Minibinder variants against bacterial 3-dehydroquinate dehydratase

The binder covers an exposed strand of bacterial 3-dehydroquinate dehydratase, along with neighbouring loops and helices. Its first strand pairs with that target strand, its second helix lies against a target helix, and a loop reaches toward a pair of target histidines. All structures and binding outcomes here are computed, not measured.

Target sequence: MKKIQIINGPNLNLLGKREPTVYGNASFEDYLSELRARFPQCEISYYQSNVEGEIINKIHEVGFEYDGIVLNAGAYTHTSIALHDAIKAVTTPVVEVHISNVHARESFRHVSMISAACRGVILGFGLDSYRLAIESFM

Starting binder, the first incumbent: SPSEFIIQLAGSEDEFVPQAPVKVLLIYVPKELKLSESFLKFVKEEYPNAEIEIVKAKNHEEAVEAGLDLLEKVLAAR

A model of the two together, with the target as the first chain:
Amino acid sequence: MKKIQIINGPNLNLLGKREPTVYGNASFEDYLSELRARFPQCEISYYQSNVEGEIINKIHEVGFEYDGIVLNAGAYTHTSIALHDAIKAVTTPVVEVHISNVHARESFRHVSMISAACRGVILGFGLDSYRLAIESFM
Amino acid sequence: SPSEFIIQLAGSEDEFVPQAPVKVLLIYVPKELKLSESFLKFVKEEYPNAEIEIVKAKNHEEAVEAGLDLLEKVLAAR
């Protein structure tokens, strides 16, 4: 059984409430139920935090045992050298995901501080970006 | 070392922005989008060492299925 950790960064606890034309109307918890049903061979864990250090701690907690980490770091994607270093420090591969194409948003979102440390990057597929990332660990 | 893959769904040429160095780059665009020669040249220049595939998709479901197929190919080559 594959052990997969999904980590959602800042503000992603508000999916389904803000910008439904960008993020859709379903909560992430509703989507997580669909993911678990789609991947019965996976143990999918979920963690969300607005706090950079808590995200780092979760990466450390699972990053030496789990088969994969699916990380949407929110705005920390574009600012956090600390997340970059946490990803490089662990043995569990990390796939970076984004719901929207970050280029279609503000120009300051075009640069990722973490993607060079990640095994792969998937962006612009909406919630299916997470599905594709989990498939990459199978 | 470079990332193994980047998979990007872009609605237009303007939505594509180079990411970190990568072994395999897959870009999905709308079927009706006419890609300019300057865009194709720009992508190749930004990723001179990557295997690049630019795919036109009719809809979101087709793009997701193609992403899955590419992931299988990339992972099998390892």
């Amino acid at each position: 059984m594959k052990k997969i950790q999904i980590i959602n960064g800042p503000n992603l606890n508000l999916l389904g409430k803000r910008e439904p034309t960008v993020y859709g109307n379903a909560s992430f918890e509703d989507y997580l139920s669909e993911l678990r049903a789609r991947f019965p061979q996976c143990e999918i864990s979920y963690y969300q935090s607005n706090v950079e250090g808590e995200i780092i701690n979760k990466i450390h907690e699972v990053g030496f045992e789990y088969d994969g980490i699916v990380l949407n770091a929110g705005a920390y994607t574009h600012t956090s050298i600390a997340l970059h270093d946490a990803i490089k420090a662990v043995t569990t591969p990390v796939v970076e995901v984004h719901i929207s194409n970050v280029h279609a948003r503000e120009s300051f979102r075009h640069v990722s501080m973490i993607s060079a440390a990640c095994r792969g990057v998937i962006l612009g597929f909406g919630l299916d970006s997470y599905r594709l990332a989990i498939e990459s660990f199978m | 070392s470079p990332s193994e893959f980047i998979i990007q769904l872009a609605g237009s040429e303007d939505e594509f922005v180079p990411q970190a160095p990568v072994k395999v780059l897959l870009i999905y665009v709308p079927k009706e989008l006419k890609l300019s020669e300057s865009f194709l040249k720009f992508v190749k220049e930004e990723y001179p060492n990557a295997e690049i595939e630019i795919v036109k998709a009719k809809n979101h479901e087709e793009a997701v299925e193609a992403g899955l197929d590419l992931l299988e190919k990339v992972l099998a080559a390892r």

Trial 1 combines Phe5Asn and Leu75Ser. Binder Phe5, on the pairing strand, sits among target Val95, Gly120, Ile122 and Ser136, while Leu75, on the second helix, meets target Ser136. The binder bearing both changes is predicted to fall far below the incumbent. No reliable pose emerges. Small polar side chains probably leave the hydrophobic contact unfilled, though this trial isolates neither change.

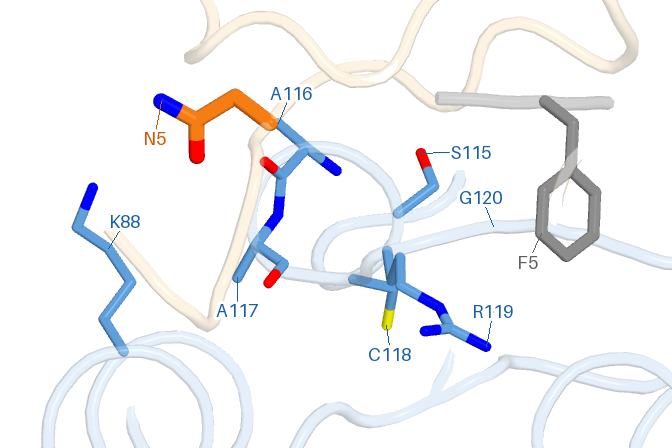
Phe5Asn overlaid on the incumbent's pose, with the old side chain gray, the new one orange and target residues, including Cys118, Arg119 and Gly120, blue. Throughout, dashed lines are the polar contacts of just the one model drawn; the description keeps to bonds found in a majority of the models.

Trial 2 makes Ala63Val and Arg78Asp. Binder Ala63, on the second helix, grazes target Phe125, and the terminal Arg78 lies near the like-charged target Arg119. With the incumbent as baseline, the pair lowers predicted affinity. Val63 rests against Phe125, Asp78 finds no lasting partner, and binder His60 loses its hydrogen bond to the Phe125 backbone. The charge reversal yields no salt bridge, and the valine may disturb His60.

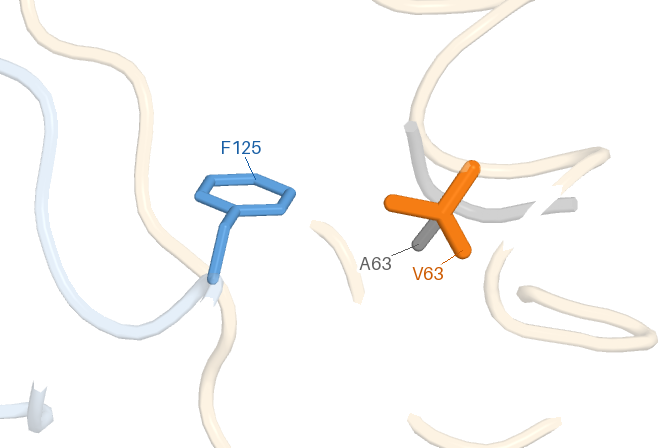
Ala63Val beside target Phe125.

Trial 3 makes Phe16Asn and Leu71Ala. Binder loop residue Phe16 has no consistent target contact, while helical Leu71 lies against target Leu132 and Ser136. I'd call the pair a heavy loser for predicted binding. The binder cannot be placed with confidence. Shortening Leu71 may open a cavity, though losing Phe16 could also unsettle the binder's fold.

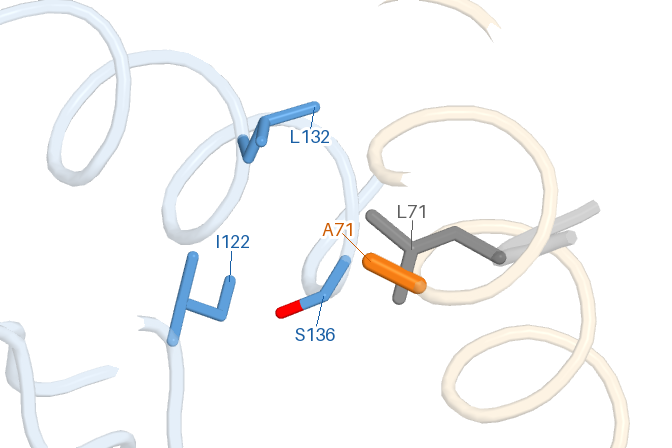
Leu71Ala overlaid on the incumbent's pose, with target Ile122, Leu132 and Ser136.

Trial 4 makes Ala20Leu and Val64Tyr. Binder Ala20, in the loop, touches target Ser115 and Ala116, and helical Val64 touches target Asp128. Flag on this pair: a large predicted affinity loss. The pose is too uncertain to read contacts from. Both changes add bulk at the interface, so crowding is plausible.

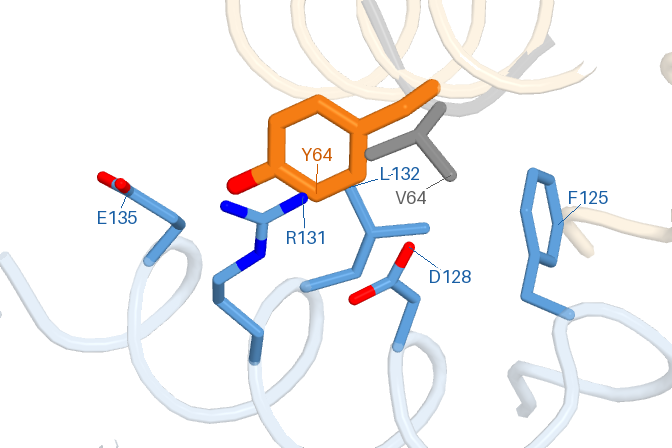
Val64Tyr with target Phe125, Asp128, Arg131, Leu132 and Glu135.

Trial 5 makes Leu71Tyr and Leu75Ile. Both binder leucines contact target Ser136, and Leu71 also meets target Leu132. Entry for this pair: relative to the incumbent, modelled binding deteriorates sharply. The pose shifts, Tyr71 only brushes Ser136, Ile75 only brushes target Arg119, and binder Phe5 loses Ser136. An aromatic ring and a beta-branched side chain apparently fit between the helices less well than the leucines.

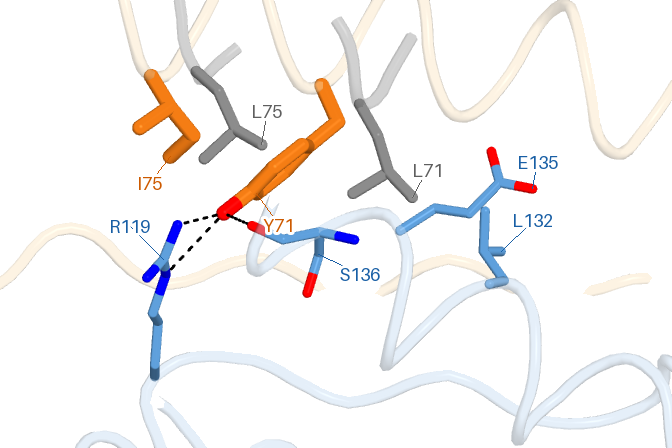
Leu71Tyr and Leu75Ile with target Arg119, Leu132, Glu135 and Ser136.

Trial 6 makes Leu9Met. Binder Leu9, on the pairing strand, touches target Gly124 and Phe125 and hydrogen-bonds through its backbone to target Asn101 and Leu123. The binder bearing Leu9Met is predicted to perform like the incumbent. Methionine keeps all these contacts, as might be expected of a flexible hydrophobic residue of similar size, although binder His60 loses its bond to the Phe125 backbone. Leucine stays.

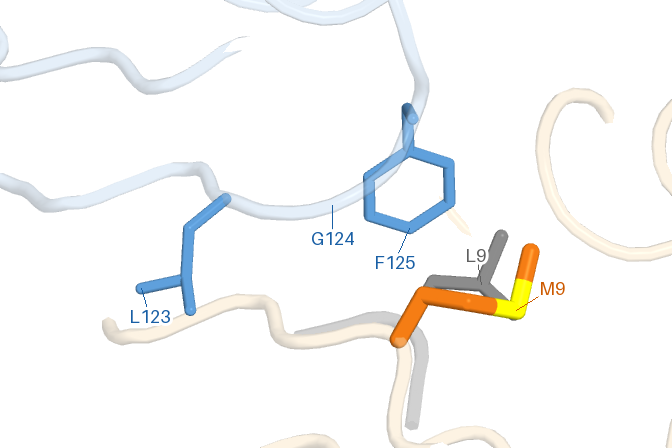
Leu9Met with target Leu123, Gly124 and Phe125.

Trial 7 makes Phe5Tyr and Arg78Asp. Binder Phe5 occupies the patch around target Val95 and Ile122, and Arg78 neighbours target Arg119. Against the incumbent baseline, the pair greatly lowers computed affinity. In a shifted pose, Tyr5 hydrogen-bonds to target Ser136 but loses Val95, and Asp78 makes no stable contact. The hydroxyl may suit this mostly nonpolar site poorly, but Arg78Asp could share the blame.

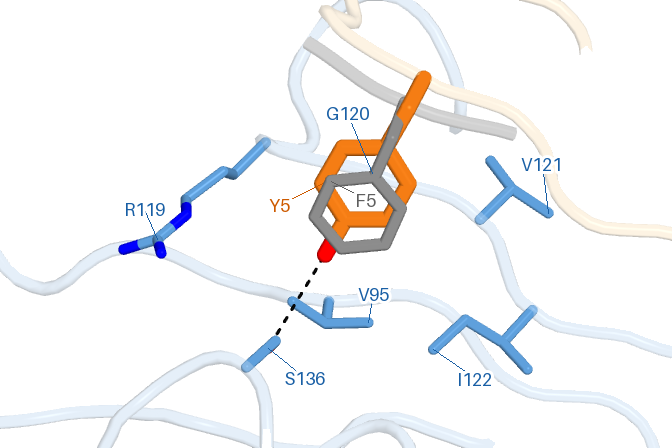
Phe5Tyr with target Val95, Gly120, Ile122 and Ser136.

Trial 8 makes Phe5Asn alone, replacing the ring that contacts target Val95, Gly120, Ile122 and Ser136. I'd call it a major loser for predicted binding. Again there is no dependable pose. This change suffices for a loss like that in trial 1, probably because the paired strands need a buried hydrophobic anchor.

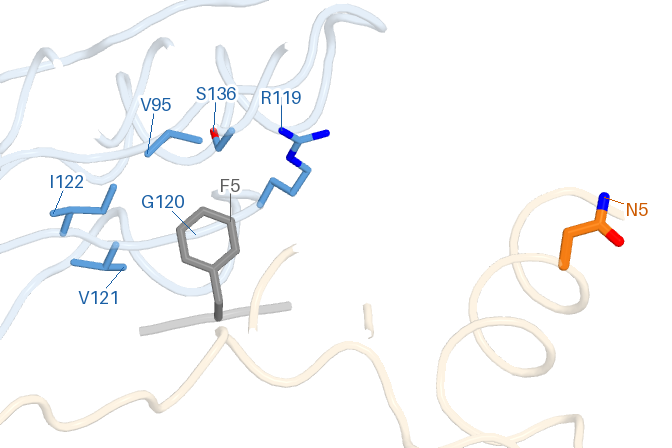
Phe5Asn overlaid on the incumbent's pose, with target Val95, Gly120, Ile122 and Ser136.

Trial 9 makes Ala10Leu and Leu75Lys. Binder Ala10, on the first strand, skims target Asn101, while Leu75 rests on target Ser136. Flag on this pair: a predicted affinity gain. Leu10 still only skims Asn101, but Lys75 keeps Ser136, reaches target Met138 and hydrogen-bonds to the backbone of target Glu135. Binder Gln19 also gains contacts with target His103 and His110. Lysine's long stem and polar tip plausibly suit the end of the target helix, though neither change is isolated. Both enter the incumbent.

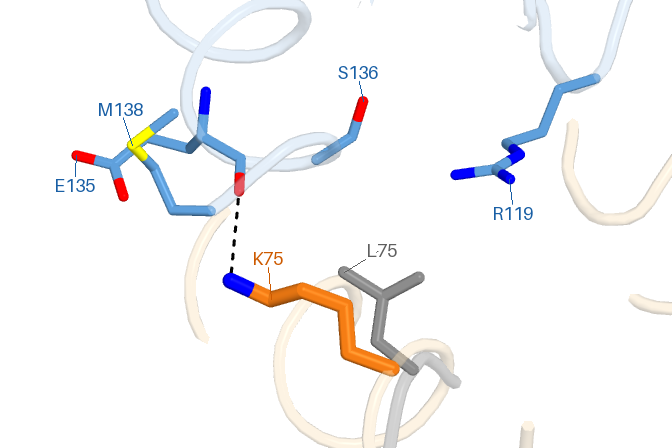
Leu75Lys with target Arg119, Glu135, Ser136 and Met138.

Trial 10 makes Ala63Glu, where the binder's alanine lightly touches target Phe125. Entry for Ala63Glu: relative to the incumbent, predicted binding deteriorates. Glu63 has the same marginal contact, and binder Tyr28 now leans on Phe125. The contacts do not explain the loss, although a charge beside an aromatic surface may be costly to shield from water.

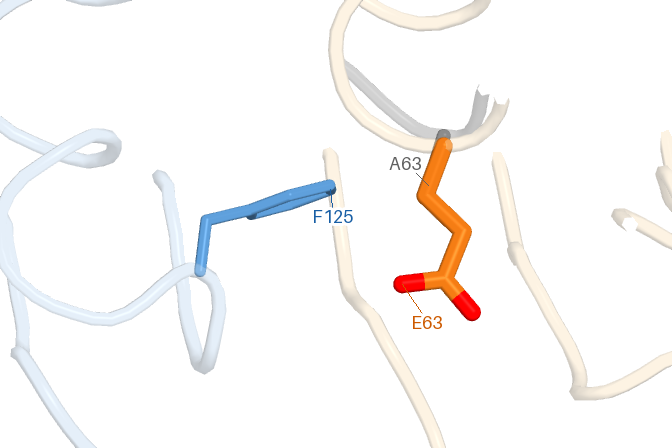
Ala63Glu beside target Phe125.

Trial 11 makes Glu4Met. Binder Glu4, just before the first strand, lies against target Arg119 and shares a backbone hydrogen bond with it. The binder bearing Glu4Met is predicted to trail the incumbent by a wide margin. It adopts a different pose, with Met4 grazing target Asn101 and Gly124. An acidic side chain beside the arginine may help keep the strands in register.

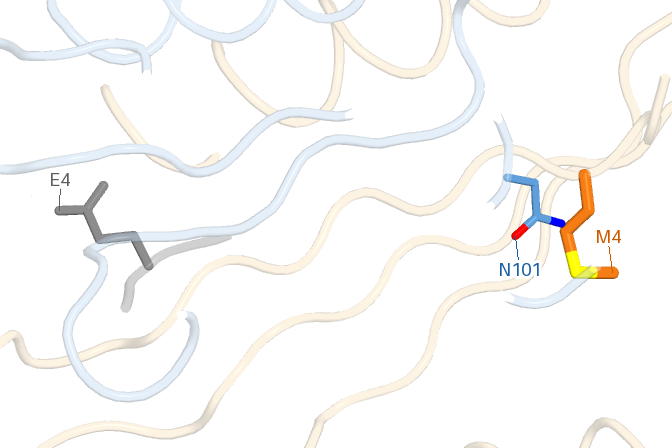
Glu4Met near target Asn101, with the earlier binder overlaid on the variant's pose.

Trial 12 makes Tyr28Val. Binder Tyr28, on the second strand, has only a glancing contact with target Phe125 in the incumbent. From that baseline, Tyr28Val raises predicted affinity. Val28 is just as peripheral, and hydrogen bonds from binder Glu15 to target Asn101 and binder Gln19 to target His110 disappear. The contacts do not account for the gain; perhaps a smaller, strand-favoring residue helps the binder settle. Val28 is carried forward.

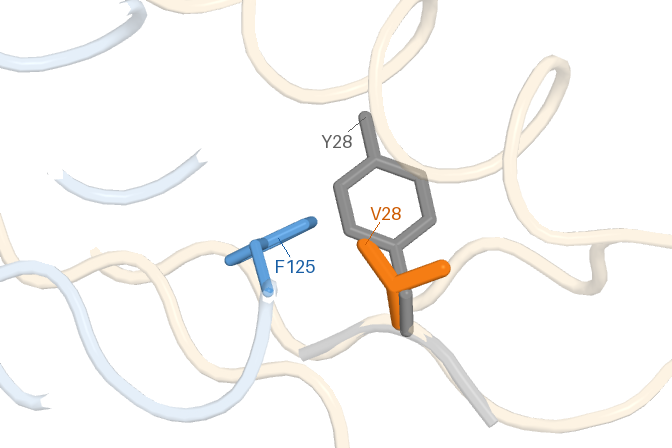
Tyr28Val beside target Phe125.

Trial 13 makes Leu9Gly, removing the binder side chain that meets target Gly124 and Phe125. I'd call it neutral for predicted binding. Gly9 loses that packing but bonds through its backbone to target Leu123 and Asn101, while binder Ile7, Val28 and His60 gain packing nearby. The backbone seems to matter more than the side chain here. The incumbent stands.

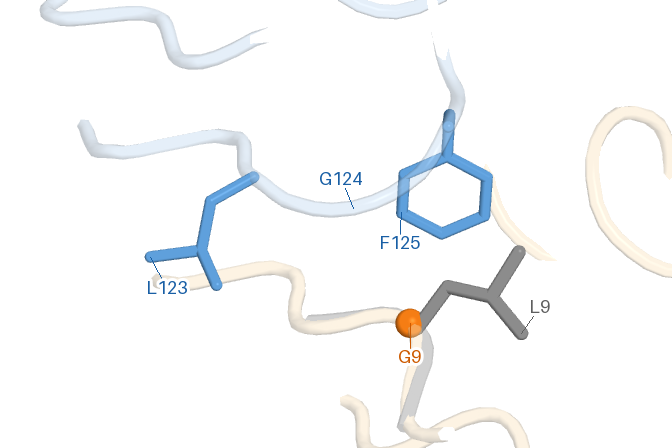
Leu9Gly with target Leu123, Gly124 and Phe125.

Trial 14 makes Gln8His and Leu9Asn. On the binder's pairing strand, Gln8 touches target Leu123 and Leu9 touches target Gly124 and Phe125. Flag on this pair: no appreciable change in predicted affinity. Both new residues retain those contacts, and Asn9 adds a hydrogen bond to the Gly124 backbone. Intact strand pairing probably explains the tolerance. Neither change is kept.

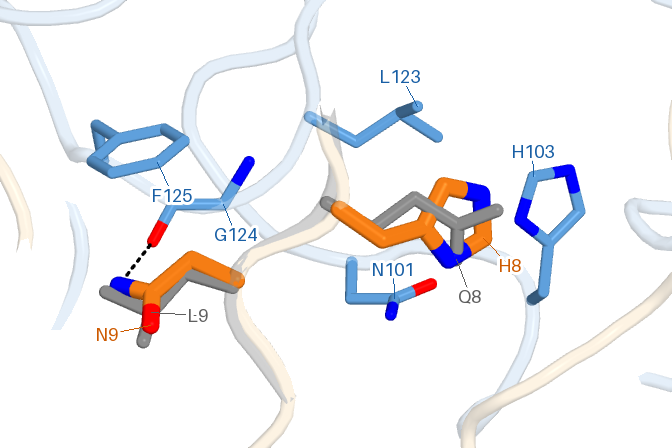
Gln8His and Leu9Asn with target Asn101, His103, Leu123, Gly124 and Phe125.

Trial 15 makes Gln19Val in the binder loop, where glutamine hydrogen-bonds to target His103. Entry for Gln19Val: modelled binding stays near the incumbent's level. Val19 nestles against target His103 and Ser115, so packing may offset the lost bond. Glutamine stays.

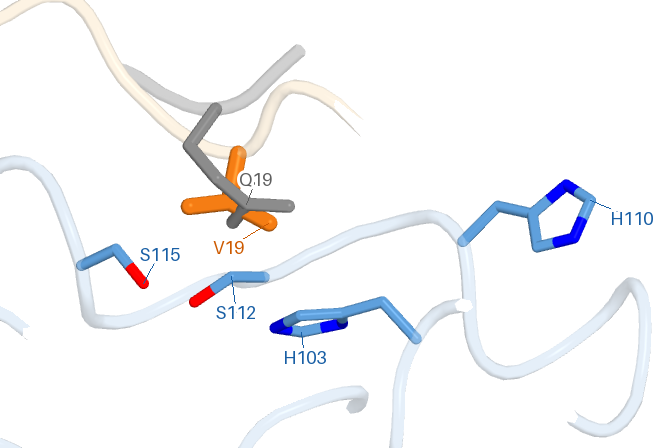
Gln19Val with target His103, His110, Ser112 and Ser115.

Trial 16 makes Val17Tyr and His60Arg. Binder loop residue Val17 contacts target His103 and His110, while helical His60 touches target Phe125 and hydrogen-bonds to target Asp128. The binder bearing both is predicted to do far worse than the incumbent. The pose shifts, Tyr17 leaves the histidines for target Leu123, and binder Ala20 loses target Ala116. Arg60 forms a salt bridge with Asp128, which apparently cannot make up for the displaced loop. Either larger residue could drive the shift.

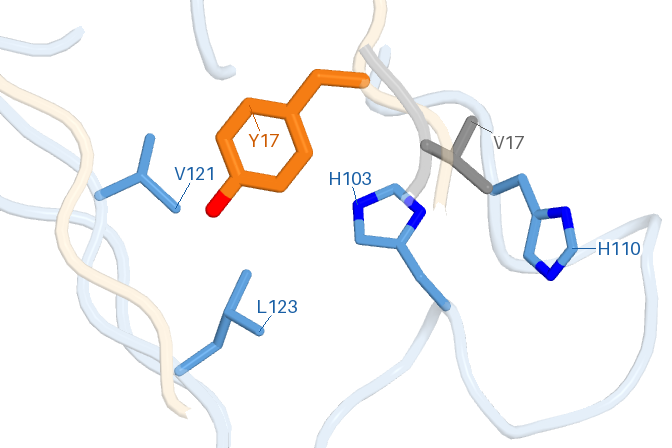
Val17Tyr with target His103, His110, Val121 and Leu123.

Trial 17 makes Ala20Leu alone, where the binder's alanine now touches target Ala116. The change keeps expected affinity at about the incumbent baseline and is not adopted. Leu20 holds the same contact, and binder Gln19 regains its bond to the target His110 backbone. This tolerance points to Val64Tyr as the likelier cause in trial 4, although the background differs.

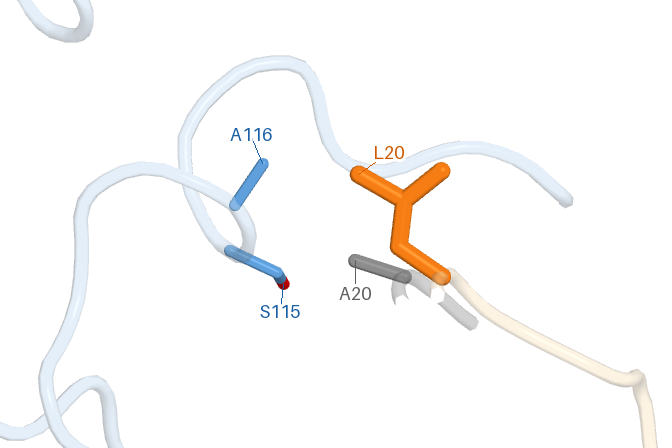
Ala20Leu with target Ser115 and Ala116.

Trial 18 makes Val17Ala and Gly67Ala. Binder Val17 meets target His103 and His110, and Gly67, on the second helix, scarcely reaches target Leu132. I'd call the pair neutral for computed binding. Ala17 keeps only His103, while Ala67 fits against target Phe125 and Leu132. A loss and a gain may cancel, or both may matter little. The incumbent is unchanged.

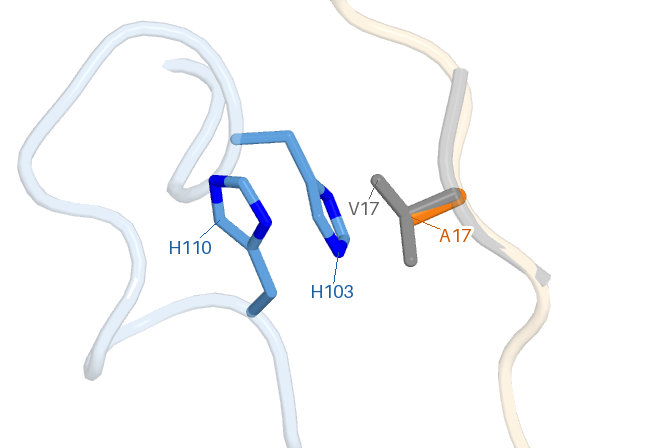
Val17Ala with target His103 and His110.

The best design overall comes from trial 12 and carries Ala10Leu, Tyr28Val and Leu75Lys. It is predicted to bind far better than the starting binder, with a confidently modelled interface.

Final binder: SPSEFIIQLLGSEDEFVPQAPVKVLLIVVPKELKLSESFLKFVKEEYPNAEIEIVKAKNHEEAVEAGLDLLEKVKAAR

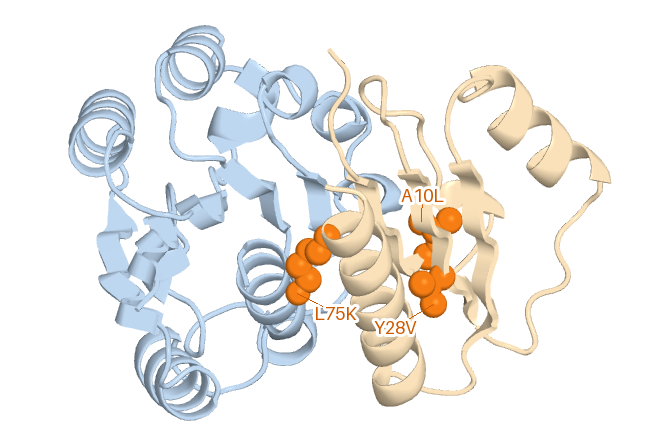
The whole final complex, with the target pale blue, the binder pale orange and the side chains that differ from the start as orange spheres.

The predictions favor a binder whose residues 4 to 9 pair through their backbone with target Arg119, Val121 and Leu123. The clearest side-chain preferences are phenylalanine at binder position 5, against target Val95 and Ile122, and glutamate at position 4, beside target Arg119. Position 9 accepts hydrophobic, polar or absent side chains, and positions 8, 19 and 20 tolerate the replacements tried.

On the less direct evidence of paired changes, the predictions favor leucine at binder position 71 against target Leu132, lysine at 75 by the end of the target helix, and compact residues at 17 and 64. Single changes favor valine over tyrosine at 28 and alanine over glutamate at 63. The models argue against polar groups at position 5, and every variant with aspartate at 78 or tyrosine at 17, 64 or 71 is predicted to bind less well. They also favor preserving the pose and its packing over adding a hydrogen bond or salt bridge at their expense.